Q: What is the target here, and what are the two starting sequences?

A: It is a CheY-like chemotaxis protein from Rhodospirillaceae. Proteins of this family act as switches in bacterial signalling, typically controlled by phosphorylation of an aspartate. The binder is a 67-residue minibinder. The effects on binding described here are estimates drawn from modelled structures, and no experiment has yet tested them.

Target sequence: MSVSKEDGLSRVLLVEDDRDVRAIAELALVDLGGFEVLTCATGAEALRKVDGFQPDILLLDLALPDMDGLDLAEALVQPDALQVVSPPPVVFLTARPERAEQAAETQPGIIGVLAKPFDPMTLAGALQSLWLTWKRDQGRRSRG
Starting binder sequence: SSIAELEAYIEIFEKYIEELEEEIKDEGISEEEKEKFKKLKKKFEKILENLKEYLEKEKAEEREAEQ

Folding the sequences together gives this model.
């Protein structure tokens, strides 16, 4: 079975309030990773823009100025925020990973937690690996 | 970002800039590869400069807050 363009990881929605962290992540994901990235500074901005962008994956900070990142993750995949056949998975990028790791144990839409500070040379590869693992799991469920 | 987080990013970028400088000096790479490394190094240098500027600003604000 060949992978179609629609199954590949291409568009990343990043929600991060720190300007420097957004710049580092853009270098890592766009320049080094070849992804298309939409960066948002707040949860509210992300909610306004997610449907127009149609991300393949959500990369979210837990600590945002306007809302809890776990609440944002749930809100972003609701039909009134994002009209898609299958909602994108969530990866958290956070200085305090423990809450996100606990949430991932019970919420299958959370496919990974990455720590800050992160290495710009490895971020894109880490995201791709989480995506591919998640896609394989979904493919297995679809055949079963 | 905290001062510690900024210092960590600065160290990471300084390390990669040094590695890119060594790759650019390697006689075994093509001119095309060398140009790619030079462009990447310039992007890393710009981010590093911004990080250092913010670190100095954060340290100055911390000293004022302690007075």
């Amino acid at each position: 079975m060949s992978v179609s363009k629609e199954d590949g990881l291409s568009r990343v929605l990043l929600v991060e309030d720190d300007r420097d962290v957004r710049a580092i992540a853009e270098l890592a994901l766009v320049d080094l990773g070849g992804f298309e990235v939409l960066t948002c500074a707040t949860g509210a901005e992300a909610l306004r823009k997610v449907d127009g962008f149609q991300p393949d994956i959500l990369l979210l900070d837990l600590a945002l100025p306007d809302m809890d990142g776990l609440d944002l993750a749930e809100a972003l995949v609701q039909p009134d925020a994002l009209q898609v056949v299958s909602p994108p998975p969530v990866v958290f990028l956070t200085a305090r990973p423990e809450r996100a790791e606990q949430a991932a144990e019970t919420q299958p839409g959370i496919i990974g937690v990455l720590a800050k500070p992160f290495d710009p040379m490895t971020l894109a590869g880490a995201l791709q690996s989480l995506w591919l693992t998640w896609k394989r799991d979904q493919g297995r469920r679809s055949r079963g | 970002s905290s001062i510690a987080e900024l210092e960590a990013y600065i160290e990471i970028f300084e390390k990669y800039i040094e590695e890119l400088e060594e790759e650019i000096k390697d006689e075994g790479i093509s001119e095309e590869e060398k140009e790619k490394f030079k462009k990447l190094k310039k992007k890393f240098e710009k981010i590093l400069e911004n990080l250092k500027e913010y670190l100095e600003k954060e340290k100055a604000e911390e000293r004022e807050a302690e007075q």

Q: Which part of the target does the binder sit on, and how?

A: The site combines a helical stretch of the target, D20 to L32, with loop residues D18, A95 and K116 to M121. It has a greasy centre (I24, L27, L32, P117, P120, M121) and acidic residues around it (D18, D20, D31, D119). The binder lays two helices over it. From helix 1, Y9 and F13 cover I24, and Y16 hydrogen-bonds to D119. From helix 2, F44, I47 and L51 cover the greasy centre, while K43 forms a salt bridge with D31. At the binder's start, S1 hydrogen-bonds to D18.

Q: Start with K43 on helix 2. What does the substitution K43D do?

A: Predicted affinity decreases sharply, so the working design is unchanged. K43 lies against the target's L27 and D31 and pairs its positive charge with D31. D43 keeps no lasting contact with the target. The likely reason is charge: an aspartate facing D31 sets negative against negative.

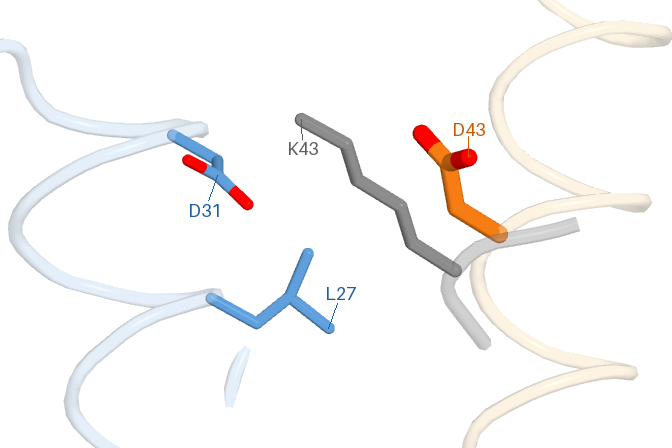
Close-up of K43D, with the old side chain in gray, the new one in orange and the target's L27 and D31 in blue. Here and below, any dashes link polar atoms that lie close in one sampled model; some don't hold up in repeat predictions, and the text doesn't count them.

Q: Next is a mutant with four substitutions: L6V and Y16F on helix 1, L40A and K43I on helix 2.

A: It is far inferior by the score, and none of the four is kept. The model finds no dependable placement for this mutant, so its new contacts can't be read. In the working design L6 has no lasting contact, Y16 hydrogen-bonds to the target's D119, L40 covers L32 and K43 pairs with D31. Losing the lysine's charge probably hurts, as isoleucine cannot form that salt bridge, but the four effects can't be separated.

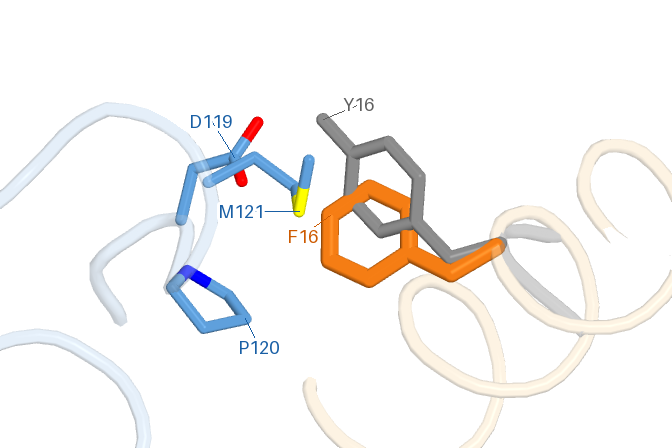
Close-up of Y16F, laid onto the earlier design's pose, with the target's D119, P120 and M121.

Q: And S1N, A8Q, Y9F and I47V together?

A: This mutant underperforms in silico by a wide margin, and the working design stands. Before the change, S1 hydrogen-bonds to the target's D18, A8 touches P117, Y9 covers I24, P117 and F118, and I47 covers I24 and L27. Afterwards the binding pose is too uncertain to interpret. The substitutions look modest, and the known contacts don't show which of them matters.

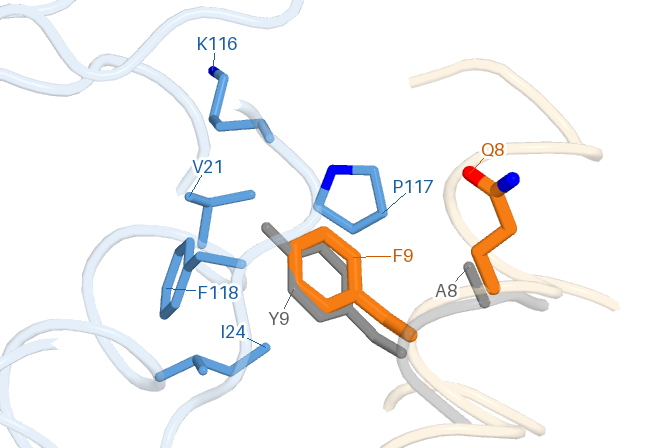
Close-up of Y9F and A8Q, with the target's V21, I24, K116, P117 and F118.

Q: What about four on helix 1: L6K, I12A, F13Y and Y16R?

A: The modelled interaction gets much weaker, and nothing is carried forward. I12 rests on the target's P120, F13 fills the space by I24, L27 and P120, and Y16 reaches D119 and M121; L6 touches nothing steadily. No trustworthy pose emerges for the mutant. One plausible contribution is I12A, which leaves less greasy surface to cover P120, though the group hides each substitution's share.

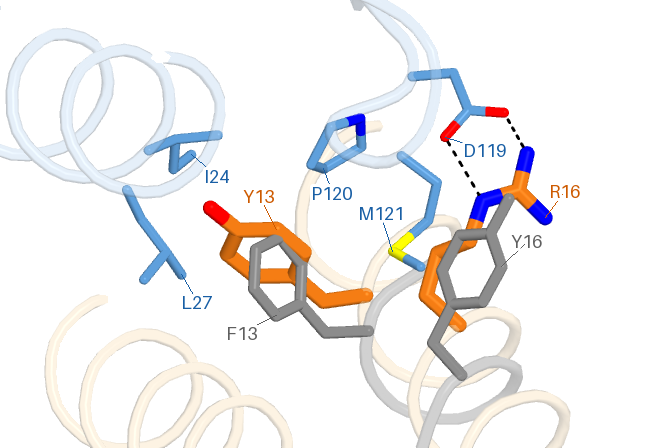
Close-up of F13Y and Y16R, with the target's I24, L27, D119, P120 and M121.

Q: Another helix 1 set: E5Y, A8G, Y9F and F13K.

A: Predicted affinity decreases greatly, and the working design remains as it is. E5 is only loosely near the target's K116 and P117, while A8, Y9 and F13 all make firm contact. The mutant's own contacts are unresolved. F13K probably contributes, since it puts a charged side chain where a ring had covered I24, L27 and P120, but this mutant can't prove it.

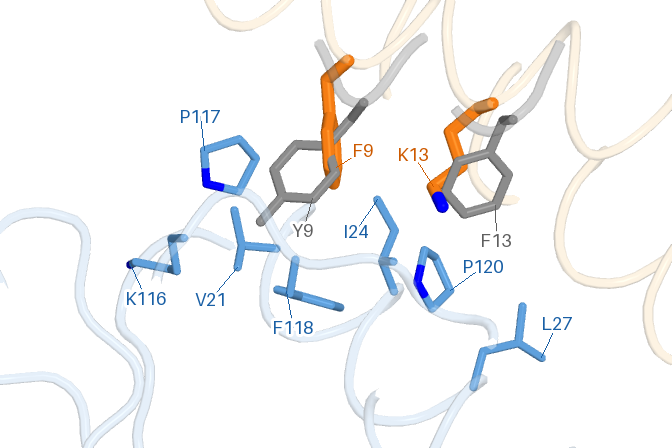
Close-up of Y9F and F13K, with the target's V21, I24, L27, K116, P117, F118 and P120.

Q: Take E5 by itself, then. What does E5I do?

A: It is inferior by the score, and by a lot, so E5 stays. The glutamate has only slight contact with the target's K116 and P117, and the mutant gives no reliable pose to compare. A reasonable inference is that a negative charge near the positive K116 is worth more than its few contacts suggest, and isoleucine removes it.

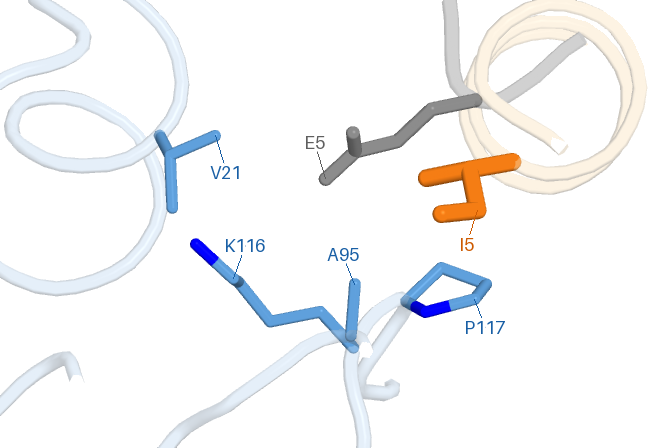
Close-up of E5I, with the target's V21, A95, K116 and P117.

Q: Back at position 43, how does K43Y fare?

A: Badly: it far underperforms the working design in silico, and K43 is retained. The lysine's contacts with the target's L27 and its salt bridge with D31 have no readable replacement, because the mutant's pose is uncertain. Tyrosine is large enough to make contact but carries no positive charge to answer D31, which probably explains the drop.

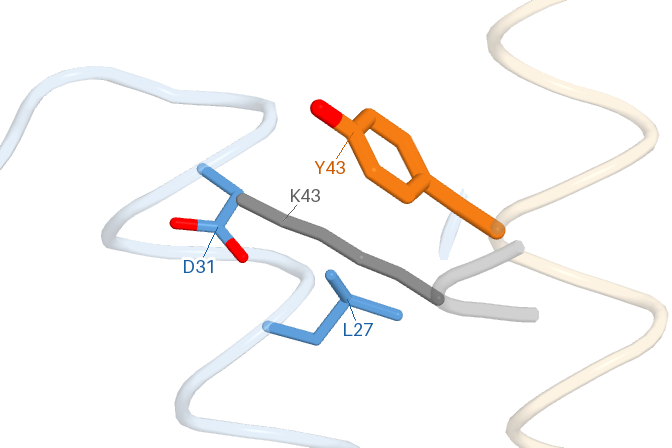
Close-up of K43Y, with the target's L27 and D31.

Q: What if E5 becomes methionine, E5M?

A: The modelled interaction gets weaker, so the working design keeps E5. Here the pose is readable: M5 settles against the target's K116 and P117, where E5 had only a loose touch. Meanwhile, the hydrogen bond from S1's backbone to D18 disappears. More contact at position 5 therefore doesn't bring better predicted binding, perhaps because the glutamate's charge and the bond at S1 are both lost.

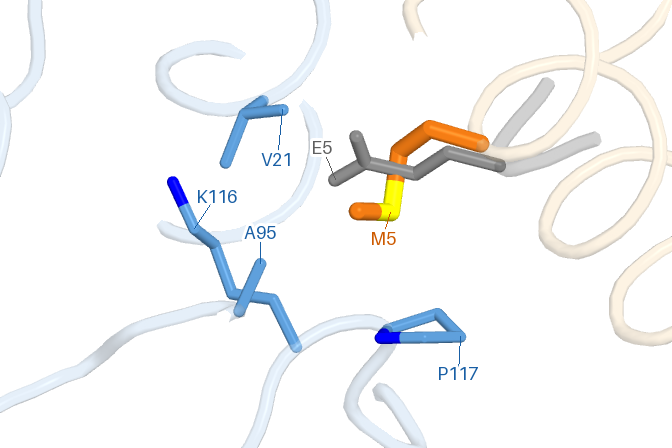
Close-up of E5M, with the target's V21, A95, K116 and P117.

Q: Now Y16 on helix 1, changed alone: Y16N.

A: Predicted affinity increases, and N16 joins the working design. Y16 hydrogen-bonds to the target's D119 and rests on D119 and M121. N16 keeps the hydrogen bond and the M121 contact with a much smaller side chain. Nearby, I12 moves from P120 to D119, and F44 gains P120. A likely reading is that asparagine preserves the polar link while leaving the neighbours room to resettle.

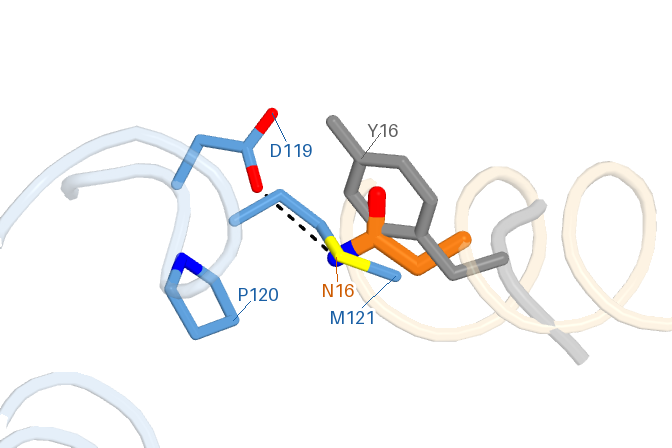
Close-up of Y16N, with the target's D119, P120 and M121.

Q: With N16 in place, what does E5M do?

A: It is inferior by the score, so E5 remains. In this background E5 only grazes the target's A95, whereas M5 lies against D18 and V21. The cost appears elsewhere: S1 loses its backbone hydrogen bond to D18, and Y54 loses its hydrogen bond to R19. Those lost polar contacts may outweigh the added greasy one.

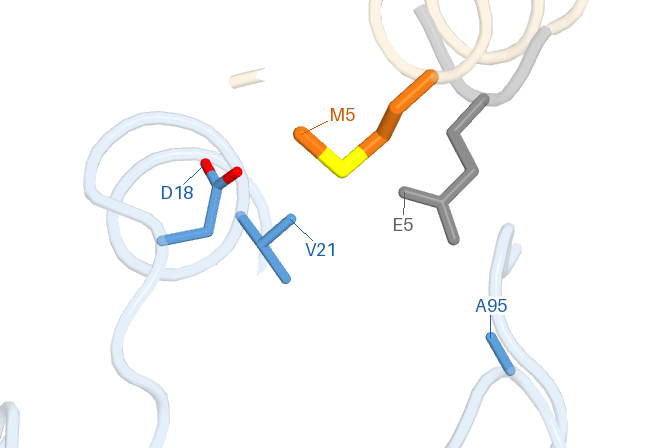
Close-up of E5M in the design carrying N16, with the target's D18, V21 and A95.

Q: Then a mutant with A8P, Y9N, K43D and Y54R.

A: It falls far behind in silico, and none of it is adopted. P8 still touches the target's P117, but N9 has only a slight contact there, where Y9 also covered V21, I24 and F118. D43 sits close to D31 with the same charge. R54 trades Y54's hydrogen bond to R19 for salt bridges with D18 and D20, and I47 gains I24. S1, I12 and F13 each lose a contact. The clash of charges at D31 is a probable cause, in line with K43D alone, though the other substitutions may add to it.

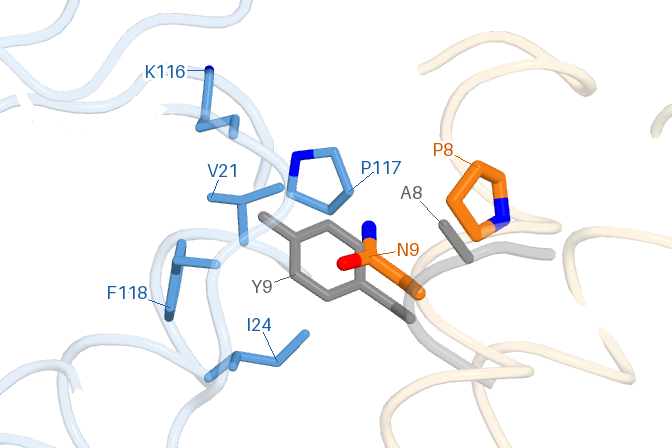
Close-up of Y9N and A8P, with the target's V21, I24, K116, P117 and F118.

Q: How about E5W, L20Y, L40N and I47M?

A: Predicted affinity drops heavily, and the working design is unchanged. Most of the new side chains do make contact: W5 rests on the target's V21, Y20 stays on M121, N40 stays on L32, and M47 reaches A23 and I24 as well as L27. However, S1 loses both hydrogen bonds to D18, and A8 leaves P117. Those losses may matter, but the contacts don't fully account for so large a fall or say which substitution drives it.

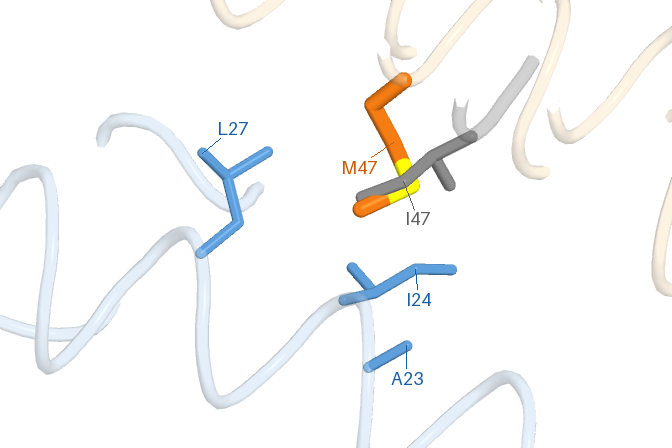
Close-up of I47M, with the target's A23, I24 and L27.

Q: Next, S1M, L20Y, K36R and K57I together.

A: This mutant outperforms the working design in silico, and all four substitutions are carried forward. M1 gives up S1's hydrogen bonds to the target's D18 and instead lies against D18 and V21. Y20 keeps the M121 contact, R36 comes loosely near D31, and I57 touches nothing steadily. I47 gains A23 and I24, and Y54 now hydrogen-bonds to D18 instead of R19. Y9 loses V21, and L51 loses D20. Methionine's greasy side chain suits V21, which may help, but the gain belongs to the group.

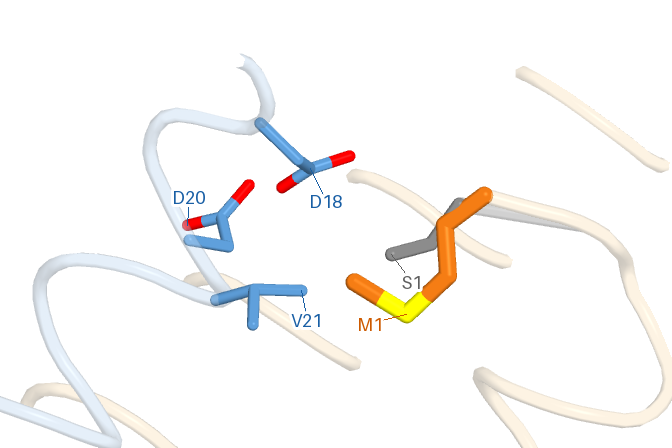
Close-up of S1M, with the target's D18, D20 and V21.

Q: On that new working design, try F13M, Y20V, L40R and N50Q.

A: The modelled interaction becomes much weaker, and none of the four is kept. F13 covers the target's I24, L27 and P120, while M13 has only a faint touch on P120. V20 no longer reaches M121. R40 still rests on L32, and Q50 is as loosely near D20 as N50 was. M1 also loses V21, and Y54 its hydrogen bond to D18. Reduced greasy contact around positions 13 and 20 is a fair inference, with no single substitution isolated.

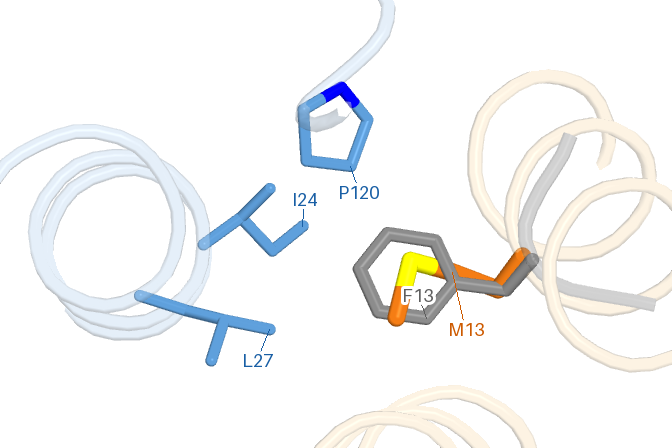
Close-up of F13M, with the target's I24, L27 and P120.

Q: What follows from E5Y, Y9V, I12L and K43N?

A: A large predicted loss of affinity, so the working design holds. Y9 covers the target's I24, P117 and F118, I12 rests on D119, K43 pairs with D31, and E5 only skims A95. The mutant has no pose firm enough to show what replaces these. Asparagine lacks lysine's positive charge, so the lost pairing with D31 is again a likely contributor, among others that can't be ruled out.

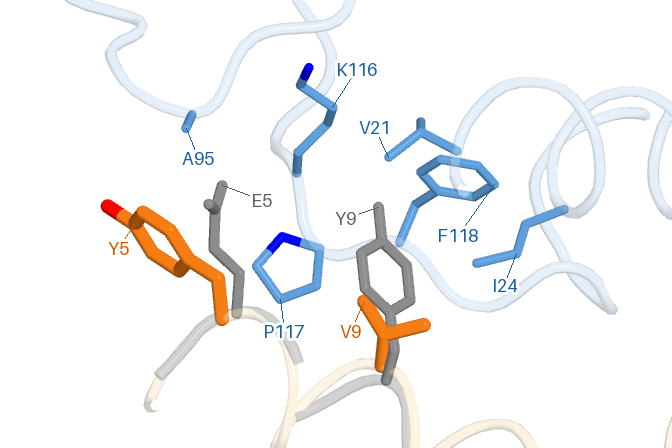
Close-up of Y9V and E5Y, laid onto the earlier design's pose, with the target's V21, I24, A95, K116, P117 and F118.

Q: F44 on helix 2 touches several greasy target residues. What does F44A do?

A: It scores about level with the working design, which keeps F44. The phenylalanine lies on the target's L27, L32, P120 and M121, and A44 retains only a light touch on L27. In exchange, R36's side chain hydrogen-bonds to the backbone of D31, and L40 gains contact with D31. These gains may offset the loss, so the size of a contact patch is not a sure guide to its predicted worth.

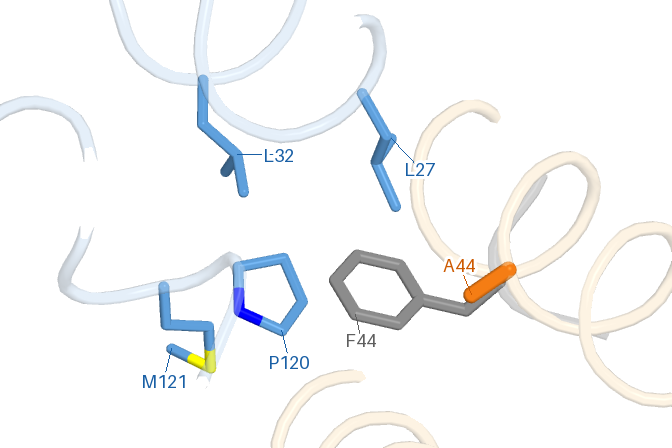
Close-up of F44A, with the target's L27, L32, P120 and M121.

Q: And E19M, on helix 1?

A: Predicted affinity is essentially unchanged, and E19 stays in the working design. E19 has no steady contact, whereas M19 reaches the target's M121, a natural match of two greasy side chains. M1 loses its contact with D18 at the same time, which may cancel the benefit.

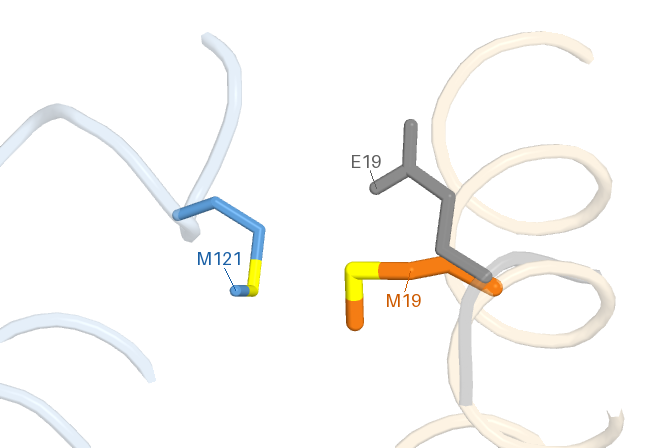
Close-up of E19M, with the target's M121.

Q: What about F13H, L40I, L51T and Y54R?

A: This mutant is far inferior by the score, and the working design stays as it is. H13 keeps the target's I24 but loses L27 and P120, and T51 drops its contact with I24. I40 still covers L32. R54 gains salt bridges with D18 and D20, and R36 hydrogen-bonds to D31's backbone, yet M1 loses V21 and F44 loses L32. More polar side chains at 13 and 51 probably weaken the greasy core, and the new salt bridges don't make up for it.

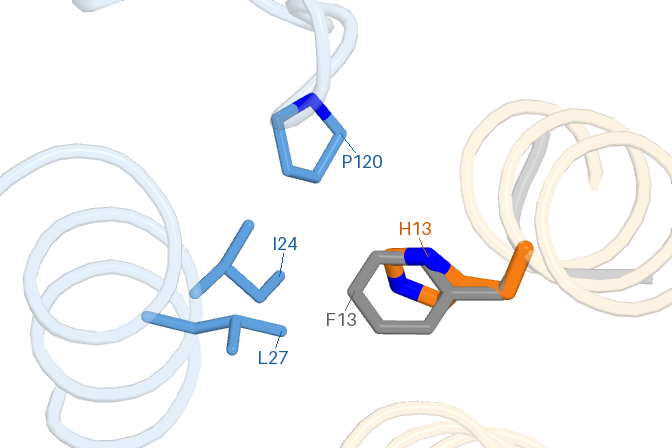
Close-up of F13H, with the target's I24, L27 and P120.

Q: So which design ends up best?

A: The one carrying Y16N, S1M, L20Y, K36R and K57I. Its predicted affinity is far higher than the starting design's, and its interface is modelled with confidence.

Final binder sequence: MSIAELEAYIEIFEKNIEEYEEEIKDEGISEEEKERFKKLKKKFEKILENLKEYLEIEKAEEREAEQ

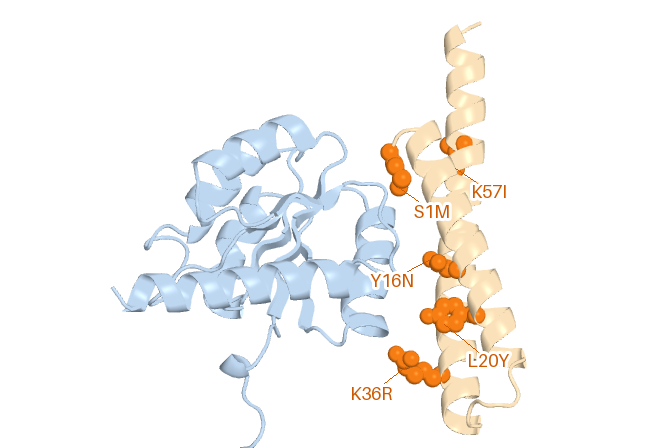
The whole final complex, with the target in pale blue, the binder in pale orange and the side chains that differ from the start shown as orange spheres.

Q: What does this target want from a binder?

A: The predictions favor a greasy core with well-placed polar contacts at its edge. The clearest lesson is at position 43, next to the target's D31: lysine is favored, and both aspartate and tyrosine are heavily penalized when tested alone. At position 16, a small polar asparagine that holds D119 is favored over tyrosine. Position 5 favors glutamate, since isoleucine and methionine each do worse alone, even where methionine adds contact.

Other lessons are less certain because the substitutions came in groups. Keeping Y9, F13, I47 and L51 over I24 and its neighbours, and L40 over L32, looks prudent, as every group that alters them scores far worse. Methionine at position 1 and tyrosine at position 20 belong to a favored group, but neither is proven alone. F44 makes broad contact yet seems replaceable by alanine at little predicted cost.

What the predictions advise against is negative charge facing D31, polar or charged replacements in the greasy core, and extra contact bought by losing good contacts elsewhere.